# Side-chain swaps in a minibinder against glucosamine 6-phosphate N-acetyltransferase

The target was glucosamine 6-phosphate N-acetyltransferase from Astrocoeniina.

Target sequence: MFDKQLLKGIDLSKGECRLHESGLSVENPGDNLILRPLGADDYDKERFHAMRSCPGTYYLIVIEDVKLAKLVACGTLVVEQKFIHDTAVRGRIEDIVVDGSCRGNKIGKLIVETLILLGKKLGCYKISLECKDPLLTFYTQFGLKHEDKQNYLCKRFFH

Starting binder sequence: MLEYDVHPQGGIKNGLMLALMMVRTYLRRRREPAVPVVLRFDGEPTEPITLSEAVIDAIERELRQ

The two are predicted to dock like this:
């Protein structure tokens, strides 16, 4: 999806969740685990190429269990350019999927913290997301804050 | 059996597409024709469904409409 060199130097000790105290890093996410960009072999065709053709926009990462031969986590950072400040970009975390057998939540924390730190490395002036109420406690542990009087409005089109 | 916890942002459809991608990867890498799957959307489980690549293709096609 993107150059895996962007994941180099992401330091979990700079994150909010203290994952480094458990011996975890982006380079060593756990026994038999690899954290990497979404690759061509993980996708089904045209969607991967469409996203990859948008420079500096789509950052999908996965955590692979090489022993079980499966993906155990997937998460998305979408980077949006803004007109304010010459290099100002904003990040959005979208769609987190985690293997239910990994419900001890370190894998879920690892993928979210990595996306936040990646967004910081990419120069994002903020990282935001939308979530349902039960997930507020999970996401606030990363330093994300609920902002009062900010509304989510949606218009659906039927095709 | 696979179980995935899905935390969609802005809509269930894209989170489901990513979960189906992960199931398809599992089927291909293990060379299995099908696998029983439970998805949990923000903690709410689906009924178990046996997914094959053909069933995944049909679901993905419906989601793109």
């Amino acid at each position: 999806m993107f150059d895996k060199q962007l994941l180099k130097g992401i330091d979990l000790s700079k994150g909010e969740c203290r994952l480094h105290e458990s011996g975890l890093s982006v380079e060593n996410p756990g026994d038999n685990l690899i954290l990497r960009p979404l690759g061509a072999d993980d996708y089904d065709k045209e969607r991967f190429h469409a996203m990859r053709s948008c420079p500096g926009t789509y950052y999908l990462i996965v955590i692979e269990d090489v022993k079980l031969a499966k993906l155990v986590a997937c998460g998305t950072l979408v980077v949006e350019q803004k007109f304010i400040h010459d290099t100002a970009v904003r990040g959005r975390i979208e769609d987190i999927v985690v293997d239910g057998s990994c419900r001890g939540n370190k894998i879920g924390k690892l993928i979210v913290e990595t996306l936040i730190l990646l967004g910081k490395k990419l120069g994002c002036y903020k990282i935001s997301l939308e979530c349902k109420d039960p997930l507020l406690t999970f996401y606030t542990q990363f330093g994300l804050k609920h902002e009062d009087k900010q509304n989510y409005l949606c218009k659906r089109f039927f095709h | 059996m696979l179980e995935y916890d899905v935390h969609p942002q802005g809509g269930i459809k894209n989170g489901l597409m990513l979960a189906l991608m992960m199931v398809r990867t599992y089927l291909r890498r293990r060379r299995e024709p099908a696998v029983p799957v439970v998805l949990r959307f923000d903690g709410e489980p689906t009924e178990p469904i046996t997914l094959s690549e053909a069933v995944i293709d049909a679901i993905e096609r419906e989601l793109r409409q």

Nothing was assayed: every structure and every effect on binding is a model's prediction.

## Gly15→His and Met22→Phe

Predicted binding by the Gly15→His, Met22→Phe candidate fell far behind that of the starting binder, which remained the working design. In the binder's first helix, Gly15 had grazed target Asp95 and Val97, while Met22 had nestled against target Leu71, Val72, Ala73 and Val97. The candidate could not be placed reliably. A rigid ring may fit poorly where flexible methionine lay, but neither swap was tested alone here.

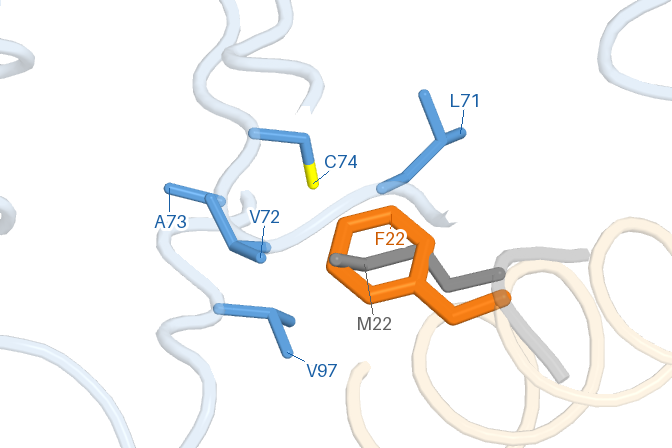
Met22→Phe near target Leu71, Val72, Ala73 and Val97, with the old side chain gray, the new one orange and target residues blue. In every panel, a dashed line is a polar contact in that particular model; the text follows the consensus of the predictions, so the two can differ.

## Asp5→Trp and Arg24→Lys

Asp5→Trp with Arg24→Lys likely made the binder neither tighter nor looser, so the working design stayed. On the binder's first strand, Trp5 traded a salt bridge with target Arg103 for contact with Gly100, keeping the backbone hydrogen bond to Val98. Helix position 24 made no lasting contact either way. The salt bridge appeared dispensable.

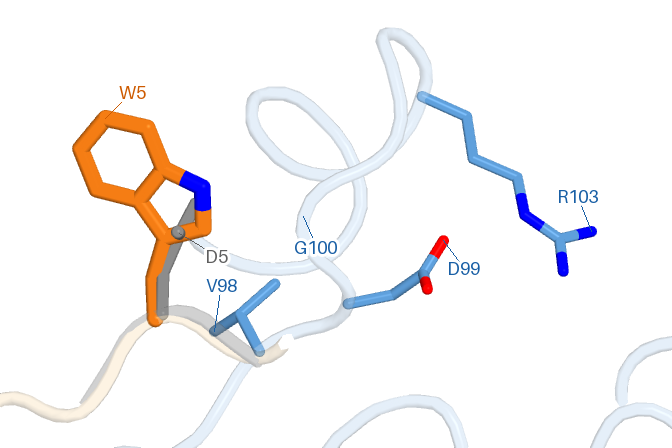
Asp5→Trp beside target Val98, Asp99, Gly100 and Arg103.

## Glu3→Asp

Glu3→Asp was probably indistinguishable from the working design in predicted binding and was not kept. Both residues on the binder strand hydrogen-bonded to target Gly100 backbone to backbone, a link that shortening the side chain need not disturb.

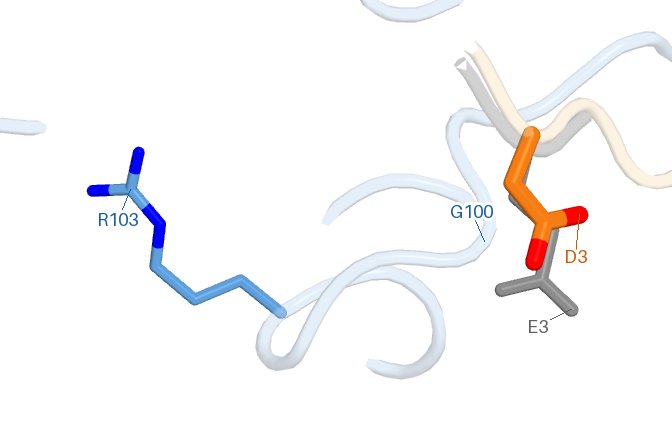
Glu3→Asp beside target Gly100 and Arg103.

## Gly15→Ala

Put simply, with Gly15→Ala the binder was expected to stick about as well as before, and the swap was set aside. The added methyl group rested against target Asp95, but binder Asn14 stopped leaning on that residue and binder Tyr4 lost its hydrogen bond to target Leu71. Gains and losses may have cancelled.

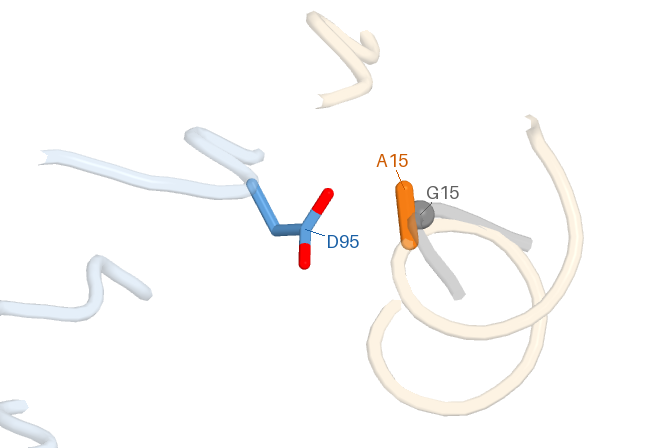
Gly15→Ala next to target Asp95.

## Leu18→Glu and Arg29→Ile

Were the binder to take on Leu18→Glu and Arg29→Ile, the predicted result would be a loss of binding, so both were dropped. On the first helix, Leu18 had lain against target Cys74 and Asp95, and Arg29 had formed salt bridges with target Asp42 and Glu64. No dependable arrangement emerged. Placing one acid beside another could have hurt, as could removing the bridges.

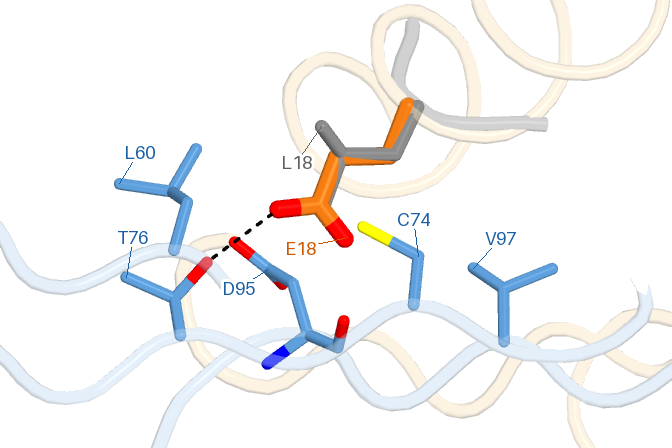
Leu18→Glu near target Cys74, Thr76, Asp95 and Val97.

## Gly10→Ile and Thr25→Leu

Modelled binding by the Gly10→Ile, Thr25→Leu candidate trailed that of the working design, and it was discarded. Binder loop residue Gly10 had brushed target Glu130 and Tyr152, and helix residue Thr25 had touched target Leu71. The new complex was too uncertain to interpret. Branched isoleucine may have restricted a loop that needed glycine's freedom, though leucine could also have contributed.

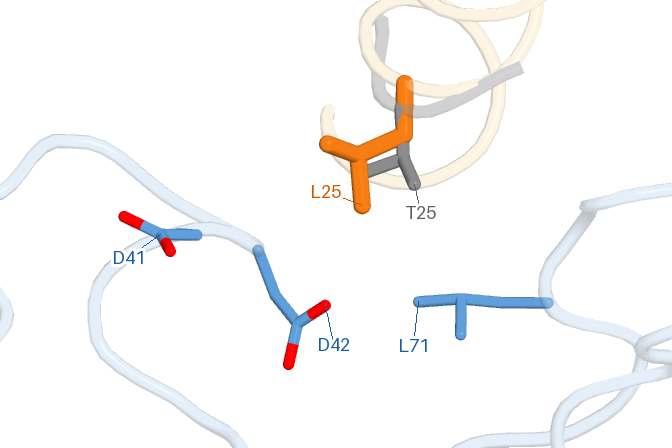
Thr25→Leu near target Asp41, Asp42 and Leu71.

## Ala19→Lys and Glu60→Asp

Ala19→Lys with Glu60→Asp was predicted to make a much looser binder, and neither was retained. Binder Ala19 had sat at the edge of target Val97, whereas Glu60, on the second helix, had no stable partner on the target. With no trustworthy structure, a long, charged lysine beside a greasy valine was only the likelier suspect.

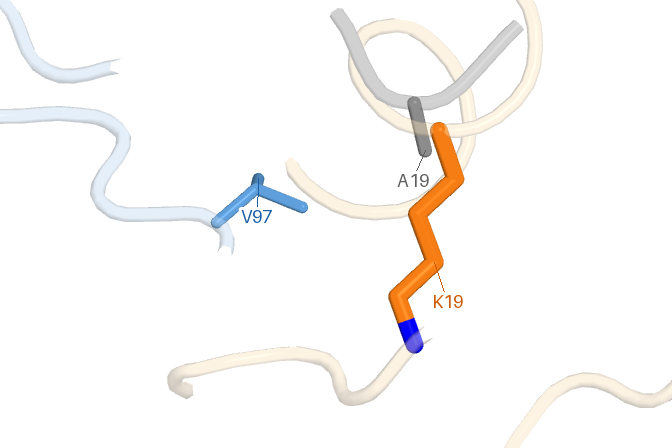
Ala19→Lys near target Val97.

## Asp5→Glu and Arg29→Tyr

The candidate with Asp5→Glu and Arg29→Tyr came out about level in predicted binding, leaving the working design unchanged. Binder Glu5 kept the backbone bond to target Val98 but lost the bridge to Arg103. Tyr29 replaced the bridges to target Asp42 and Glu64 with a hydrogen bond to Asp42, and removed a positive charge near target Arg36. That relief may have offset the lost attractions.

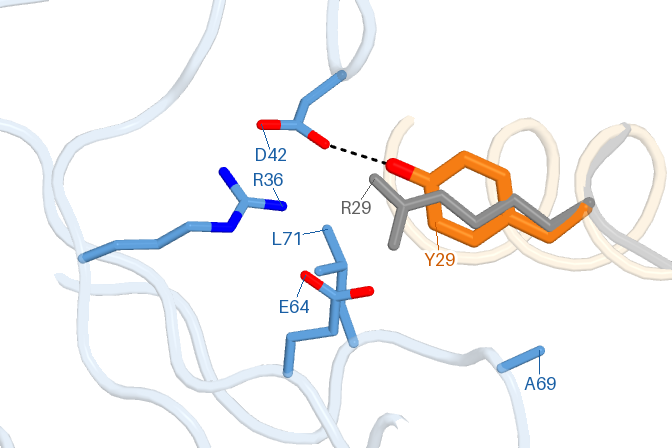
Arg29→Tyr among target Arg36, Asp42, Glu64, Ala69 and Leu71.

## Tyr4→Asp and Asp57→Glu

In short, Tyr4→Asp with Asp57→Glu was expected to make the binder stick far less tightly, and the pair was rejected. Binder Tyr4 had reached from the first strand to cover target Val97 and Asp99 and hydrogen-bond to the Leu71 backbone. Asp57, on the second helix, had no regular contact. The candidate's placement was unresolved, but exchanging that ring for an acid near Asp99 was a plausible cause.

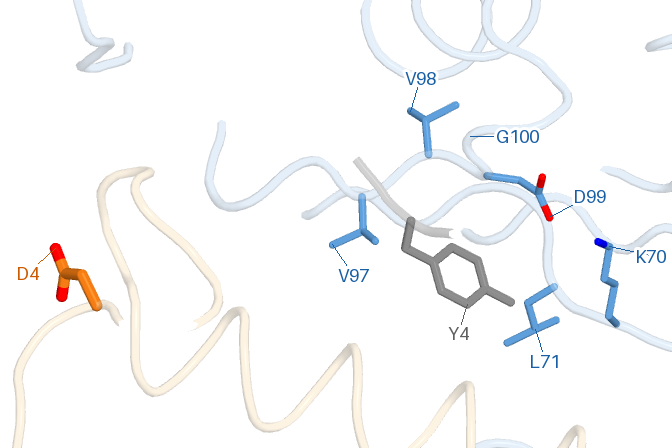
Tyr4→Asp, laid onto the earlier design's pose, near target Leu71, Val97 and Asp99.

## Leu2→Phe and Met22→Glu

Taking on Leu2→Phe and Met22→Glu would bring a large predicted loss of binding, so the working design stood. Binder Leu2 had only skimmed target Lys70, while Met22 had occupied the nonpolar patch around target Leu71 and Val97. No credible complex was obtained. Burying a charge there would be costly, although both losing swaps at Met22 came with a second change.

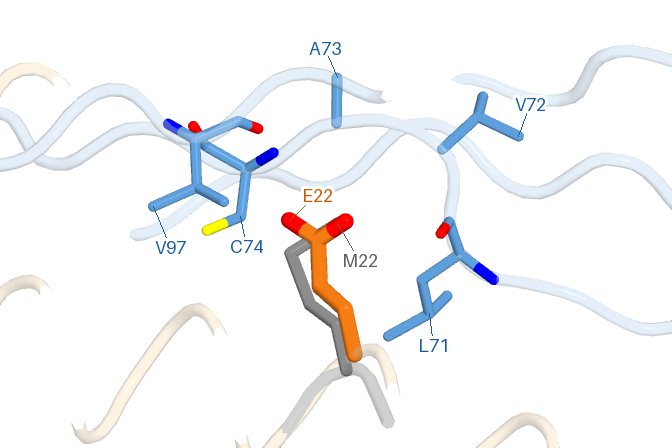
Met22→Glu near target Leu71, Val72, Ala73 and Val97.

## Thr25→Phe

Predicted binding by the Thr25→Phe candidate surpassed that of the working design, which it replaced. Threonine had reached only target Leu71, but the ring spread from the binder's helix across target Asp42, Glu64, Ala69, Lys70 and Leu71. Binder Arg29 lost its bridge to target Asp42, along with its unfavorable closeness to Arg36. The broader coverage probably drove the gain, since even charged residues offer carbon surfaces to a ring.

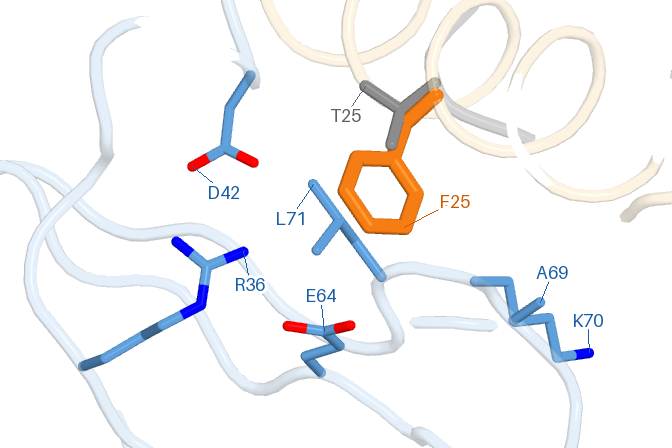
Thr25→Phe among target Asp42, Glu64, Ala69, Lys70 and Leu71.

## Gln9→Thr and Gly15→Tyr

Gln9→Thr with Gly15→Tyr likely left the binder's grip about the same, and neither was adopted. In the binder loop, Thr9 lay against target Glu130 and Cys131, giving up glutamine's hydrogen bonds to Asp95 and Glu130. Tyr15 leaned on target Asp95. Binder Pro8 gained a backbone bond to target Lys132, while His7 lost its own to Ile96. Position 15 could apparently hold a large ring, at least with this rearrangement.

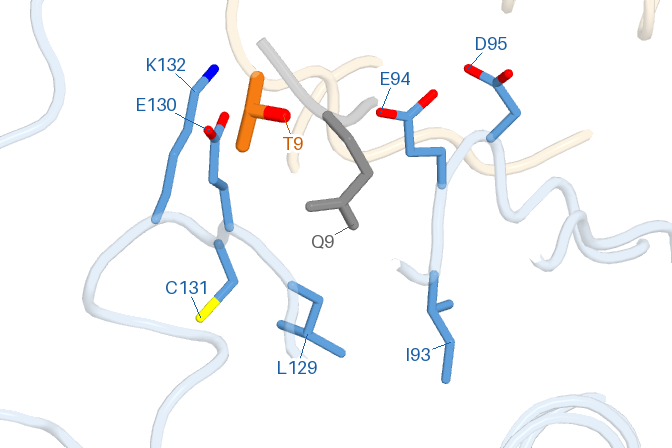
Gln9→Thr near target Glu94, Asp95, Glu130 and Cys131.

## His7→Met and Asp42→Asn

The candidate with His7→Met and Asp42→Asn was predicted to bind more tightly and became the working design. On the binder strand, Met7 kept the backbone bond to target Ile96 and the contacts with Ile96 and Leu135, while also reaching Val98 and Phe138. Binder loop residue Asn42 still touched target Lys132, without aspartate's salt bridge. Flexible, nonpolar methionine seemed well suited to its greasy neighbors, but the swaps were never separated.

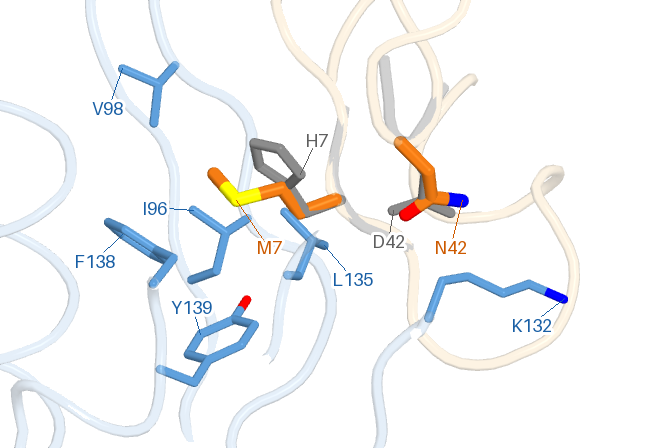
His7→Met and Asp42→Asn near target Ile96, Val98, Lys132, Leu135 and Phe138.

## Gln9→Leu and Leu18→Gln

Simply put, Gln9→Leu with Leu18→Gln was expected to loosen the binder's hold greatly, and both were dropped. Binder Leu9 reached target Leu129, Cys131 and Tyr139 but lost the hydrogen bonds to Asp95 and Glu130. Gln18 left target Cys74, hydrogen-bonding to Thr76 and touching Asp95, while binder Asn14 lost its hold on Asp95. The new contacts perhaps could not repay the lost bonds and leucine's nonpolar fit.

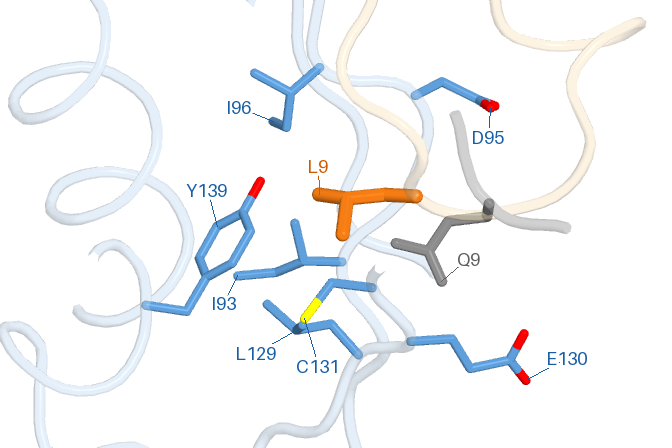
Gln9→Leu near target Asp95, Leu129, Cys131 and Tyr139.

## Glu3→His and Val6→Tyr

With Glu3→His and Val6→Tyr, the modelled result was weaker binding, so the working design stayed. Binder His3 preserved the backbone bond to target Gly100. Further along the strand, Tyr6 gave up valine's contact with target Val97 and hydrogen-bonded to Asp95, while binder Gln9 lost its backbone bond to that aspartate. The larger ring may have disturbed a snug fit.

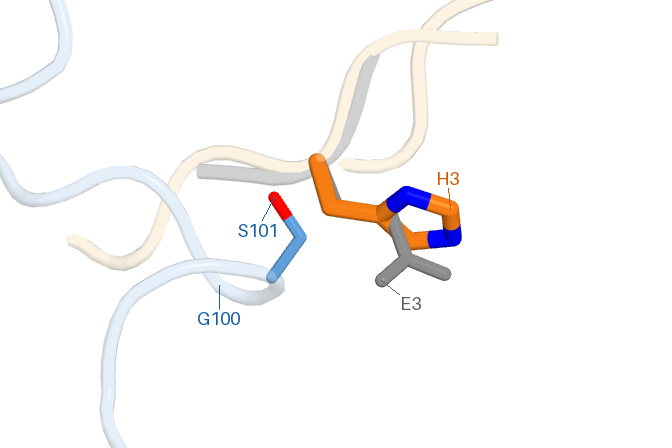
Glu3→His beside target Gly100 and Ser101.

## Met17→Ile

Computed binding by the Met17→Ile candidate resembled that of the working design, and the swap was not kept. Isoleucine on the binder's helix settled against target Tyr43, which methionine had only grazed, but binder Arg29 again lay close to target Arg36. A closer contact did not guarantee a gain.

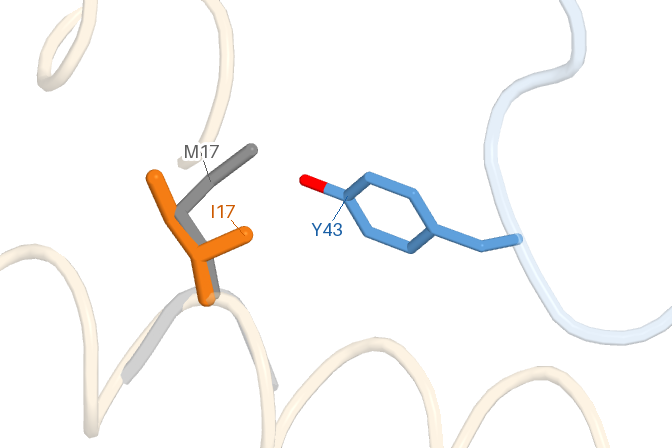
Met17→Ile next to target Tyr43.

## Gln9→Gly and Gly15→Ala

Gln9→Gly with Gly15→Ala likely made a tighter binder, and both were carried forward. Binder Gly9 shed glutamine's contacts with target Glu94 and Glu130 but kept the backbone bond to Asp95, against which Ala15 now rested. Alanine alone had been neutral in the starting binder, hinting at a role for Gly9 or the combination. The contacts did not explain the gain, though glycine may have eased the loop while alanine steadied the helix.

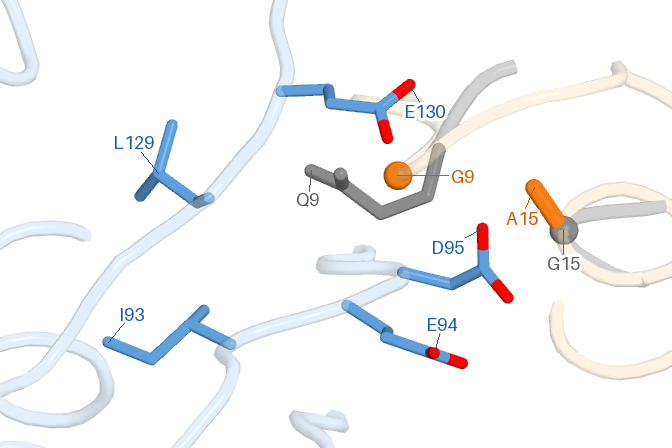
Gln9→Gly and Gly15→Ala near target Glu94, Asp95 and Glu130.

## Asn14→Pro

Asn14→Pro was probably no different from the working design in predicted binding and was left out. Proline in the binder's first helix lost asparagine's hydrogen bond to target Asp95, and binder Phe25 slipped off target Ala69. That hydrogen bond appeared not to be essential.

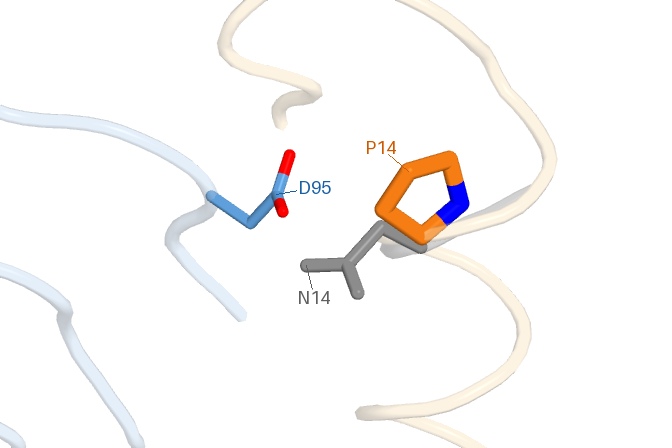
Asn14→Pro next to target Asp95.

## What this target wants from a binder

The best design carried His7→Met, Gln9→Gly, Gly15→Ala, Thr25→Phe and Asp42→Asn. It was predicted to bind far better than the starting binder, with a confidently modelled interface.

Final binder sequence: MLEYDVMPGGGIKNALMLALMMVRFYLRRRREPAVPVVLRFNGEPTEPITLSEAVIDAIERELRQ

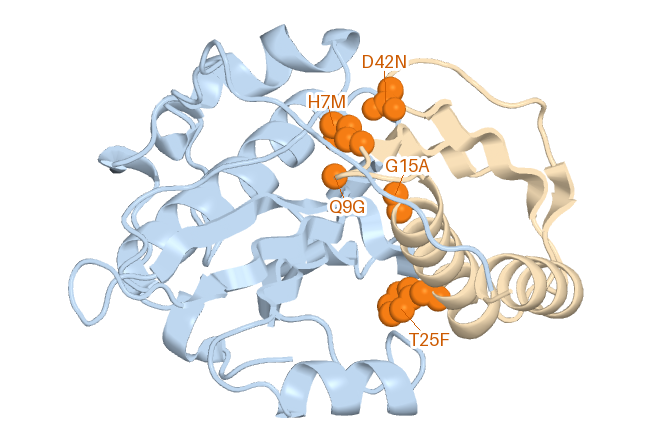
The whole final complex, with the target pale blue, the binder pale orange and side chains that differ from the start as orange spheres.

The predictions favored a binder strand whose backbone at positions 3, 5 and 7 paired with target Gly100, Val98 and Ile96. Side chains at 3 and 5 tolerated change. The best design kept Tyr4 and compact Val6 over target Val97, and put flexible, nonpolar Met7 against target Leu135 and Phe138. Near target Asp95, glycine at 9 with alanine at 15 was favored.

Along the binder's helix, the predictions favored nonpolar coverage: Leu18 and Met21 by target Cys74, Met22 across target Leu71 to Ala73 and Val97, and an aromatic ring at 25, the only swap to bring a gain by itself. The salt bridges from binder positions 5, 29 and 42 seemed negotiable.

The predictions argued against new charges at binder positions 4, 18, 19 and 22, polar glutamine at 18, and bulkier or stiffer residues at 6, 10 and 22. Each of those warnings came from paired swaps, so none was pinned to a single residue.